# Nanobody design against a TipAS domain protein

The target is the TipAS antibiotic-recognition domain-containing protein of Streptococcus hyointestinalis.

Target sequence: MLSYTKEEVLAFQKEAKEKWGDTEAYQDFAKRTQEELPSAVDDLRLLFASFGRMQDLPADTEEVQAQVKALKDYISEHFYECTDDILKGLGELYVTDQRFTDFIDQSGGRGTANYVNKAIAIYVK

Starting nanobody, numbered sequentially along the chain: QVQLQESGGGLVQPGGSLRLSCAASGSTDSISRIGWYRQAPGKQRELVAAIIKSGTTLYADSVKGRFTISRDNAKNTVYLQMNSLKPEDTAVYYCTAGLMRKIGEYWGQGTQVTVSS

Predicted complex (target, then binder):
Amino acid sequence: MLSYTKEEVLAFQKEAKEKWGDTEAYQDFAKRTQEELPSAVDDLRLLFASFGRMQDLPADTEEVQAQVKALKDYISEHFYECTDDILKGLGELYVTDQRFTDFIDQSGGRGTANYVNKAIAIYVK
Amino acid sequence: QVQLQESGGGLVQPGGSLRLSCAASGSTDSISRIGWYRQAPGKQRELVAAIIKSGTTLYADSVKGRFTISRDNAKNTVYLQMNSLKPEDTAVYYCTAGLMRKIGEYWGQGTQVTVSS
């Protein structure tokens, strides 16, 4: 049986991005992680789908900010301790790396990744 | 070292209700997530609902508003209340548990839900 700790998955993601820097290697890493973390990927799709349904709300509303906390808590429970600084960086990554943008927008619809970044930026002020 | 026991499946007419239970035993303190997957013949498994340690609940769009997941921490049991059942809900339902600091997950043996007129 093959299993990884959440720390090992995080370290591999960082190493892959730093060492390879190309799209093909990063997609192979992301695909392998999805196959080895199937429930986590499915959970994240549903978390981002909830943001997608909220896009008509201002990002500073209590309901949207509670969803940011739910995302932060999910990451902290399943991957690594997600500080506000890390969460801010993730929000920026979601809009600067097309692969994350595509995943999030497929989960929640067009514009969801940008909306999540806005909501995170408010949360971490 | 975590065991999951599903119960509550069965045959029901469209529009009916069922309540699935997933009782966890063993080393349950490290569970970070309990959820339900379903798999119909010839289809891929799909996540139906999950509840994480913080209390956040997740639902697939196909069941939102009809299914409710809940947790009884004293009994280490998660429930899936399924209302307004449709033939498309027919599947084997599997309880799953994810652990903190571990990538893999535990699976129950599954319980059959059949929605048929």

All structures and binding effects described here, however plausible, were computed rather than measured.

## Trial 1: Arg33→Asn + Lys53→Asn + Met100→Arg

In the starting design, the first template, Arg33 of CDR1 packed against the target's Asp43 and formed a salt bridge with it. Lys53 (CDR2) and Met100 (CDR3) only grazed the target's Glu77.

Predicted affinity fell, and the template was kept. Asn33 hydrogen-bonded to the target's Asp43 and His78, while Asn53 packed against Glu77 and Arg100 formed a salt bridge with it. Framework Lys64 lost its packing on the target's Arg53. The new contacts may not have compensated for the ion pair lost at Asp43.

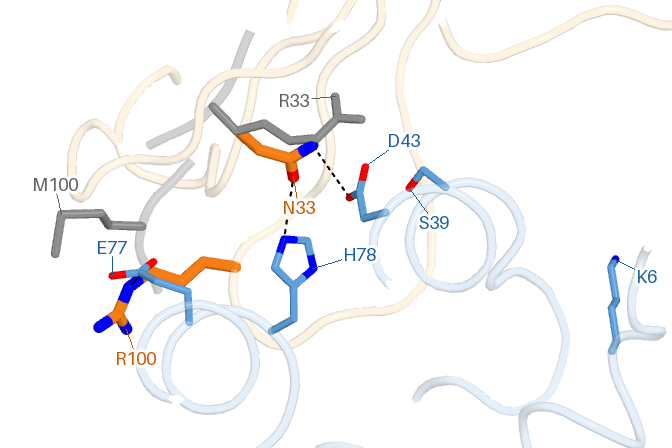
Arg33→Asn and Met100→Arg near the target's Asp43, Glu77 and His78, with old side chains gray, new ones orange and target residues blue. In every panel, a dashed line is a polar contact in that particular model; only those that persist from model to model count as bonds in the text.

## Trial 2: Thr56→Asp + Tyr59→Phe + Leu99→Phe

In CDR2, Thr56 rested on the target's Ala70 and Tyr59 brushed its Leu46. Leu99 in CDR3 had no consistent contact.

The variant was predicted to bind more weakly and was dropped. It could not be placed reliably on the target, so its contacts are unknown. A carboxylate may suit the nonpolar Ala70 poorly, but either phenylalanine could also have been responsible.

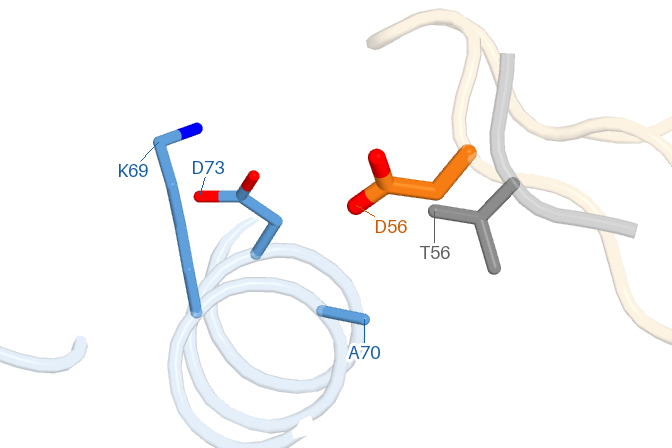
Thr56→Asp with the target's Lys69, Ala70 and Asp73.

## Trial 3: Ser32→Ala + Ile103→Leu + Gly104→Asn

Ser32 in CDR1 packed against and hydrogen-bonded to the target's His78. In CDR3, Ile103 lay against the target's Glu36 and Leu37, while Gly104 had no lasting partner.

Predicted binding improved, and this variant became the template. Ala32 kept the His78 packing without the hydrogen bond, Leu103 packed only on Leu37, and Asn104 remained free. Arg33 lost its packing on Asp43 but kept the salt bridge. These contacts do not explain the gain, though they suggest the serine hydroxyl was dispensable.

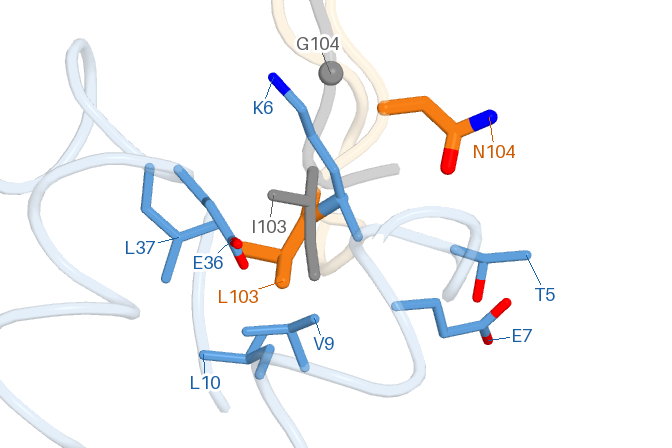
Ile103→Leu and Gly104→Asn, with target residues including Glu36 and Leu37.

## Trial 4: Ala32→Lys + Ala50→Tyr + Arg101→Thr

Ala32 sat against the target's His78, and Ala50 (CDR2) just reached its Asp43. Arg101 (CDR3) hydrogen-bonded to the backbone of the target's Ser76, paired backbone to backbone with Glu77, and packed on His78, Phe79 and Tyr80.

Predicted affinity fell sharply, leaving the template in place. No dependable binding orientation emerged. Larger side chains at the two alanines might have crowded the interface, and threonine lacks arginine's reach, but these effects could not be separated.

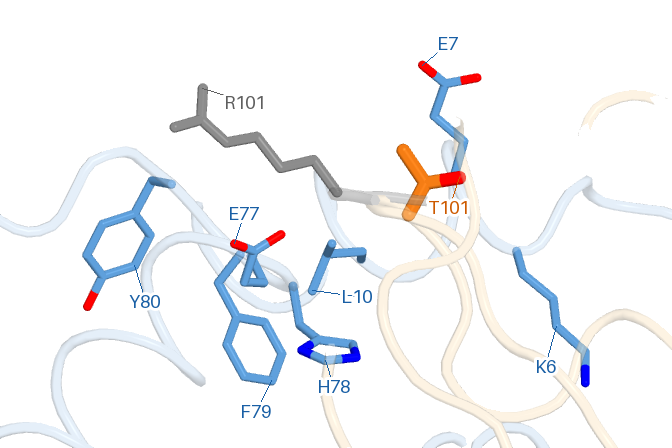
Arg101→Thr near the target's Glu77, His78, Phe79 and Tyr80, with the variant superposed on the template's pose.

## Trial 5: Arg33→His

This lone replacement altered the CDR1 residue that formed a salt bridge with the target's Asp43.

It was predicted to be strongly deleterious and was discarded. The variant's position on the target was uncertain. Histidine is shorter than arginine and mostly uncharged at neutral pH, so it probably could not sustain the pairing with Asp43.

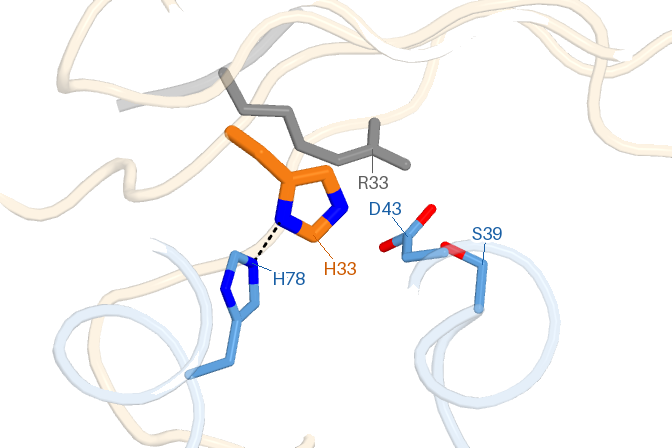
Arg33→His with the target's Ser39, Asp43 and His78.

## Trial 6: Arg101→Gly

Glycine removed the side chain from Arg101, which contacted the target from Ser76 to Tyr80, where a helix runs into a loop.

The modelled interaction got weaker, so arginine stayed. Gly101 barely reached the target's Arg32 and Glu77. The binder's Arg33 regained packing on Asp43 and Ser54 gained a backbone hydrogen bond to Glu77, but Lys53 lost its packing there. The long arginine side chain probably helped hold CDR3 against the target.

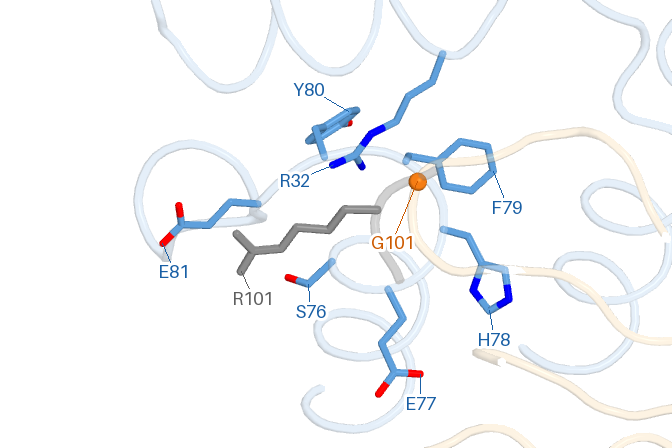
Arg101→Gly with the target's Arg32 and the stretch from Ser76 to Glu81.

## Trial 7: Asp29→Ser + Arg101→Gly

The same removal of Arg101's side chain was paired with a replacement at Asp29, a CDR1 residue with no regular target contact.

Predicted binding was reduced, and neither replacement was kept. The pose shifted, Ser29 remained unengaged, and Gly101 retained only the backbone hydrogen bond with the target's Glu77. The side effects of trial 6 recurred, and framework Leu47 gained packing on the target's Asp43. That backbone bond apparently could not stand in for the whole arginine.

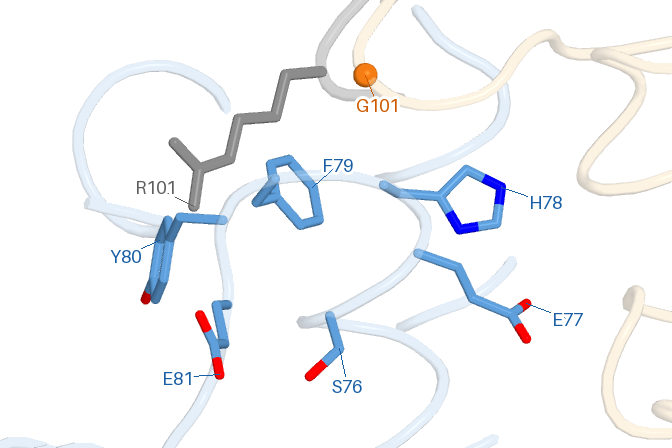
Arg101→Gly beside target residues Ser76 to Glu81.

## Trial 8: Thr57→Pro + Lys102→Gly + Glu105→His

Thr57 in CDR2 had no persistent contact. In CDR3, Lys102 skimmed the target's His78 and Glu105 hydrogen-bonded to its Ser39.

Predicted affinity rose, and all three replacements entered the template. In a shifted pose, His105 packed on Ser39, while Pro57 and Gly102 made no stable contacts. The binder's Leu47 gained packing on Asp43, and Ser54 lost it on the target's Asp73. Removing a negative charge near an acidic surface may have helped, as might altered loop flexibility from proline and glycine.

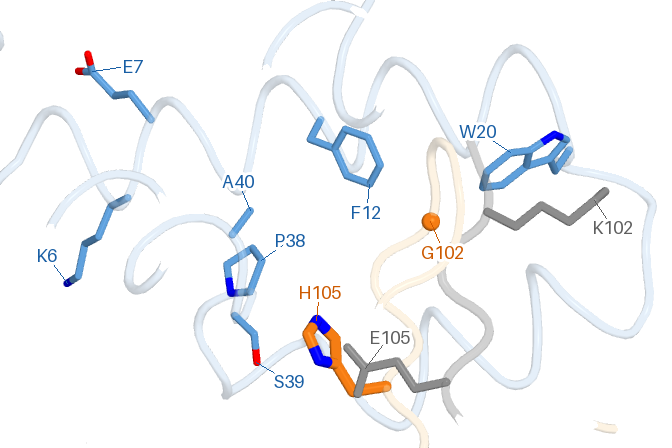
Glu105→His and Lys102→Gly, with target residues including Pro38, Ser39 and Ala40.

## Trial 9: Lys53→Arg + Met100→Leu

Both binder residues bordered the target's Glu77, Lys53 touching it lightly and Met100 now packing against it.

The variant was predicted to bind more tightly and became the template. The binder's Arg53 and Leu100 both packed on Glu77, while Arg101 lost its hydrogen bond to the Ser76 backbone. Neither new residue formed a salt bridge, so a closer fit around the glutamate is a plausible explanation, with the credit unresolved.

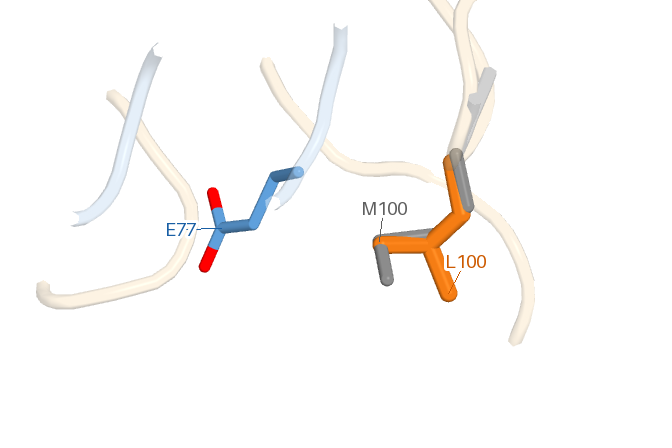
Met100→Leu at the target's Glu77, with the earlier binder superposed on the new pose.

## Trial 10: Arg101→Ser + Gly102→Asn + Leu103→Glu

In this template, Arg101 formed a salt bridge with the target's Asp28 and kept its backbone bond with Glu77. Gly102 grazed the target's His78, and Leu103 its Arg32 and Glu36.

The modelled interaction became much weaker, and the variant was set aside. Ser101 and Asn102 made only glancing contacts, and Glu103 none that lasted. The binder's Leu58 gained packing on Asp43, but Ala32 lost it on His78. Losing arginine while adding a carboxylate probably made CDR3 a poorer match for this acidic region.

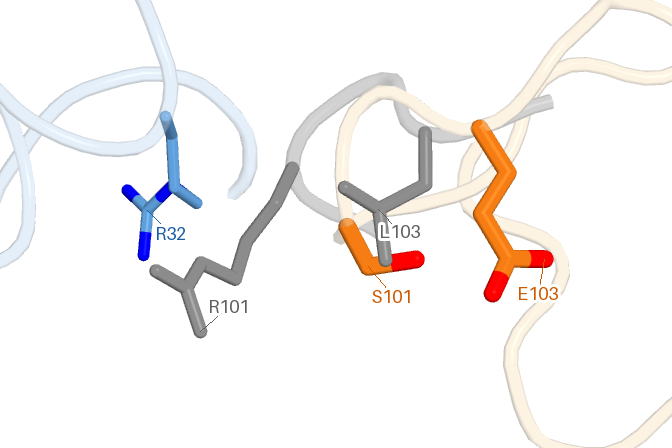
Leu103→Glu and Arg101→Ser near the target's Arg32, with the template superposed on the new pose.

## Trial 11: Arg33→Lys + Ile52→Thr + Gly102→Asp

Arg33 held its salt bridge with the target's Asp43, Ile52 in CDR2 packed on the target's Ala70 and Tyr74, and Gly102 lay at the edge of His78.

Predicted binding was greatly reduced, so the template stood. Lys33 preserved the salt bridge, but Thr52 only brushed Tyr74 and Glu77, and Asp102 the target's Arg32 and His78. The binder's Ser54 and Leu58 gained contacts, while Leu47 lost its packing on Asp43. Lost hydrophobic packing at position 52 is a likely contributor, though the lysine or the added acid may also have mattered.

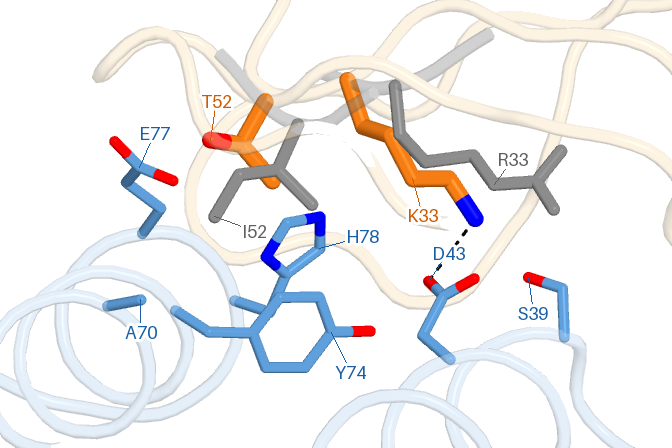
Arg33→Lys and Ile52→Thr with the target's Asp43, Ala70, Tyr74, Glu77 and His78.

## Trial 12: Leu99→Thr + Arg101→Gln + Gly102→Asn

Within CDR3, Leu99 and Gly102 lightly touched the target's His78, and Arg101 linked its Asp28 and Glu77.

The combination was predicted to be deleterious and was not retained. The pose moved, leaving Thr99 unengaged, Gln101 skimming the target's Glu35, Glu36 and Ser39, and Asn102 just reaching Ser39. The binder's Ile52 traded Ala70 for His78 and Ser54 and Leu58 gained contacts, but Ala32 and Arg53 lost their packing. Glutamine offers length without charge, which may have been too little to anchor the loop.

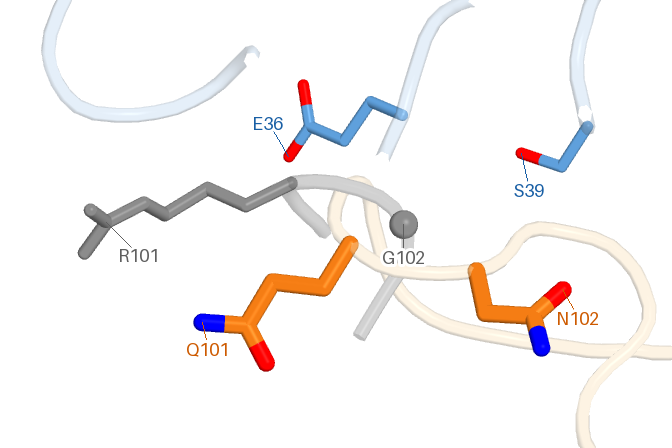
Arg101→Gln and Gly102→Asn near the target's Glu36 and Ser39, with the template superposed on the new pose.

## Trial 13: Ala32→Gln + Arg33→Gln + Leu103→His

In CDR1, Ala32 packed on the target's His78 and Arg33 paired with its Asp43. Leu103 made marginal contact with the target's Arg32 and Glu36.

The variant was predicted to bind far more weakly and was dropped. Its pose was too uncertain to assign contacts. Neutral glutamine cannot form the Asp43 salt bridge, echoing trial 5, although the other replacements may have added to the loss.

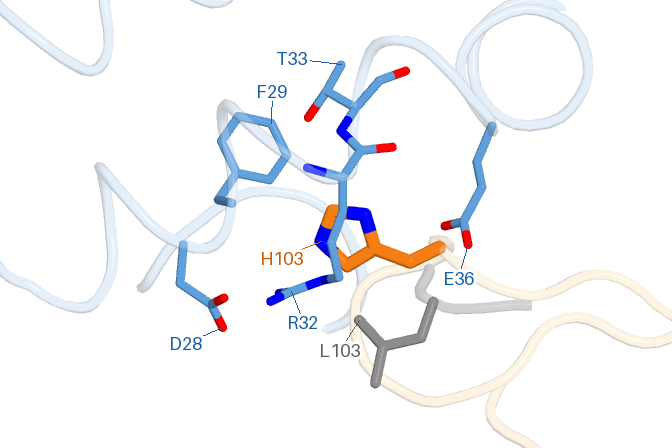
Leu103→His near the target's Asp28, Arg32 and Glu36, with the variant superposed on the template's pose.

## Trial 14: Tyr59→His + Gly102→Arg

Tyr59 now made a backbone hydrogen bond to the target's Arg53, and Gly102 scarcely contacted its His78.

Predicted affinity fell, and the template was retained. His59 kept the backbone bond. Arg102 gained a salt bridge with the target's Glu36 and a backbone hydrogen bond to His78, but also packed against the target's like-charged Arg32. Arg101 recovered its Ser76 bond and Leu103 its Leu37 packing. Repulsion between the arginines may have outweighed these additions, though His59 could share responsibility.

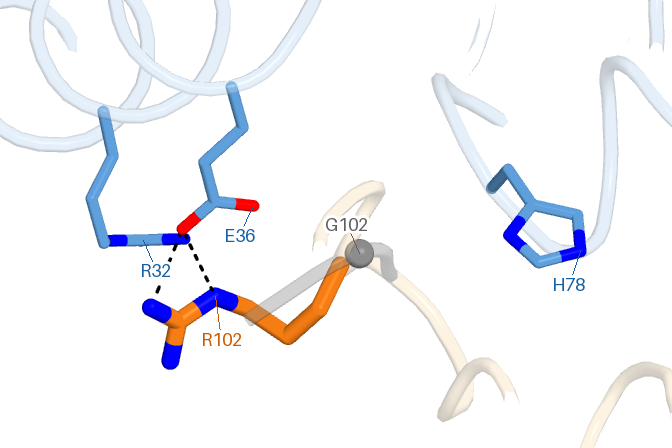
Gly102→Arg with the target's Arg32, Glu36 and His78.

## Trial 15: Ile52→Leu

Ile52 in CDR2, packed against the target's helical residues Ala70 and Tyr74, was exchanged for its isomer.

The replacement was predicted to be beneficial and was carried forward. Leu52 packed on Tyr74 but no longer on Ala70. Leucine branches farther from the backbone and may fit the aromatic ring better, although the contacts alone do not account for the gain.

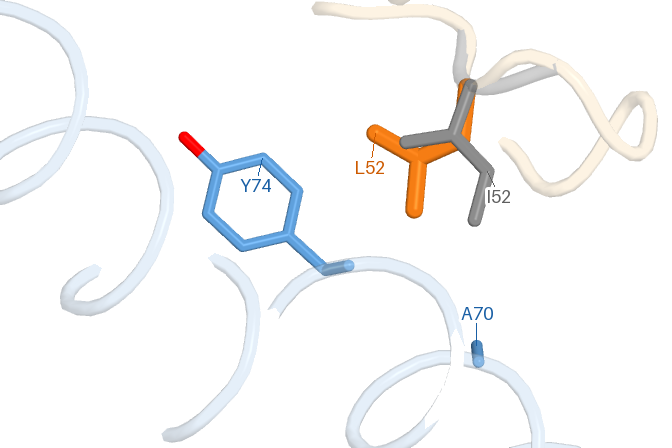
Ile52→Leu with the target's Ala70 and Tyr74.

## The final design

The best design came from trial 15 and also carried the replacements from trials 3, 8 and 9. It was predicted to bind far more tightly than the starting nanobody, with a confidently modelled interface.

Final sequence: QVQLQESGGGLVQPGGSLRLSCAASGSTDSIARIGWYRQAPGKQRELVAAILRSGTPLYADSVKGRFTISRDNAKNTVYLQMNSLKPEDTAVYYCTAGLLRGLNHYWGQGTQVTVSS

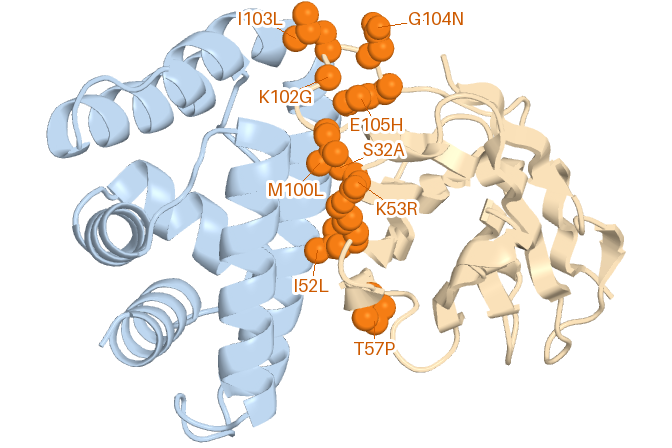
The final complex, with the target pale blue, the binder pale orange and side chains that differ from the start as orange spheres.

## What the target wants from a binder

The predictions favored arginine at binder positions 33 and 101, where single replacements each reduced predicted binding. Arg33 paired with the target's Asp43. Arg101's side-chain partners varied between models, ending close to the target's like-charged Arg32, but its backbone bond with Glu77 persisted across the templates.

They also favored hydrophobic packing, with leucine preferred over isoleucine at binder position 52 against the target's Tyr74. The binder's Leu47 and Leu58 covered the target's Asp42, Asp43, Leu46 and Leu47, supported by Tyr37 bonding to Asp42 and Asp61 pairing with the target's Arg53. These four binder positions were never varied.

Grouped replacements gave less certain support for the binder's Ala32 against His78, Arg53 and Leu100 against Glu77, His105 against Ser39, and glycine at 102. Thr56 remained against the target's Ala70.

Predicted affinity fell in variants with long side chains at binder position 32, threonine at 52, acids at 56, 102 or 103, or arginine at 102, though none of these was tested alone. New salt bridges did not guarantee a gain: the predictions favored keeping the two arginines and refining the packing around them.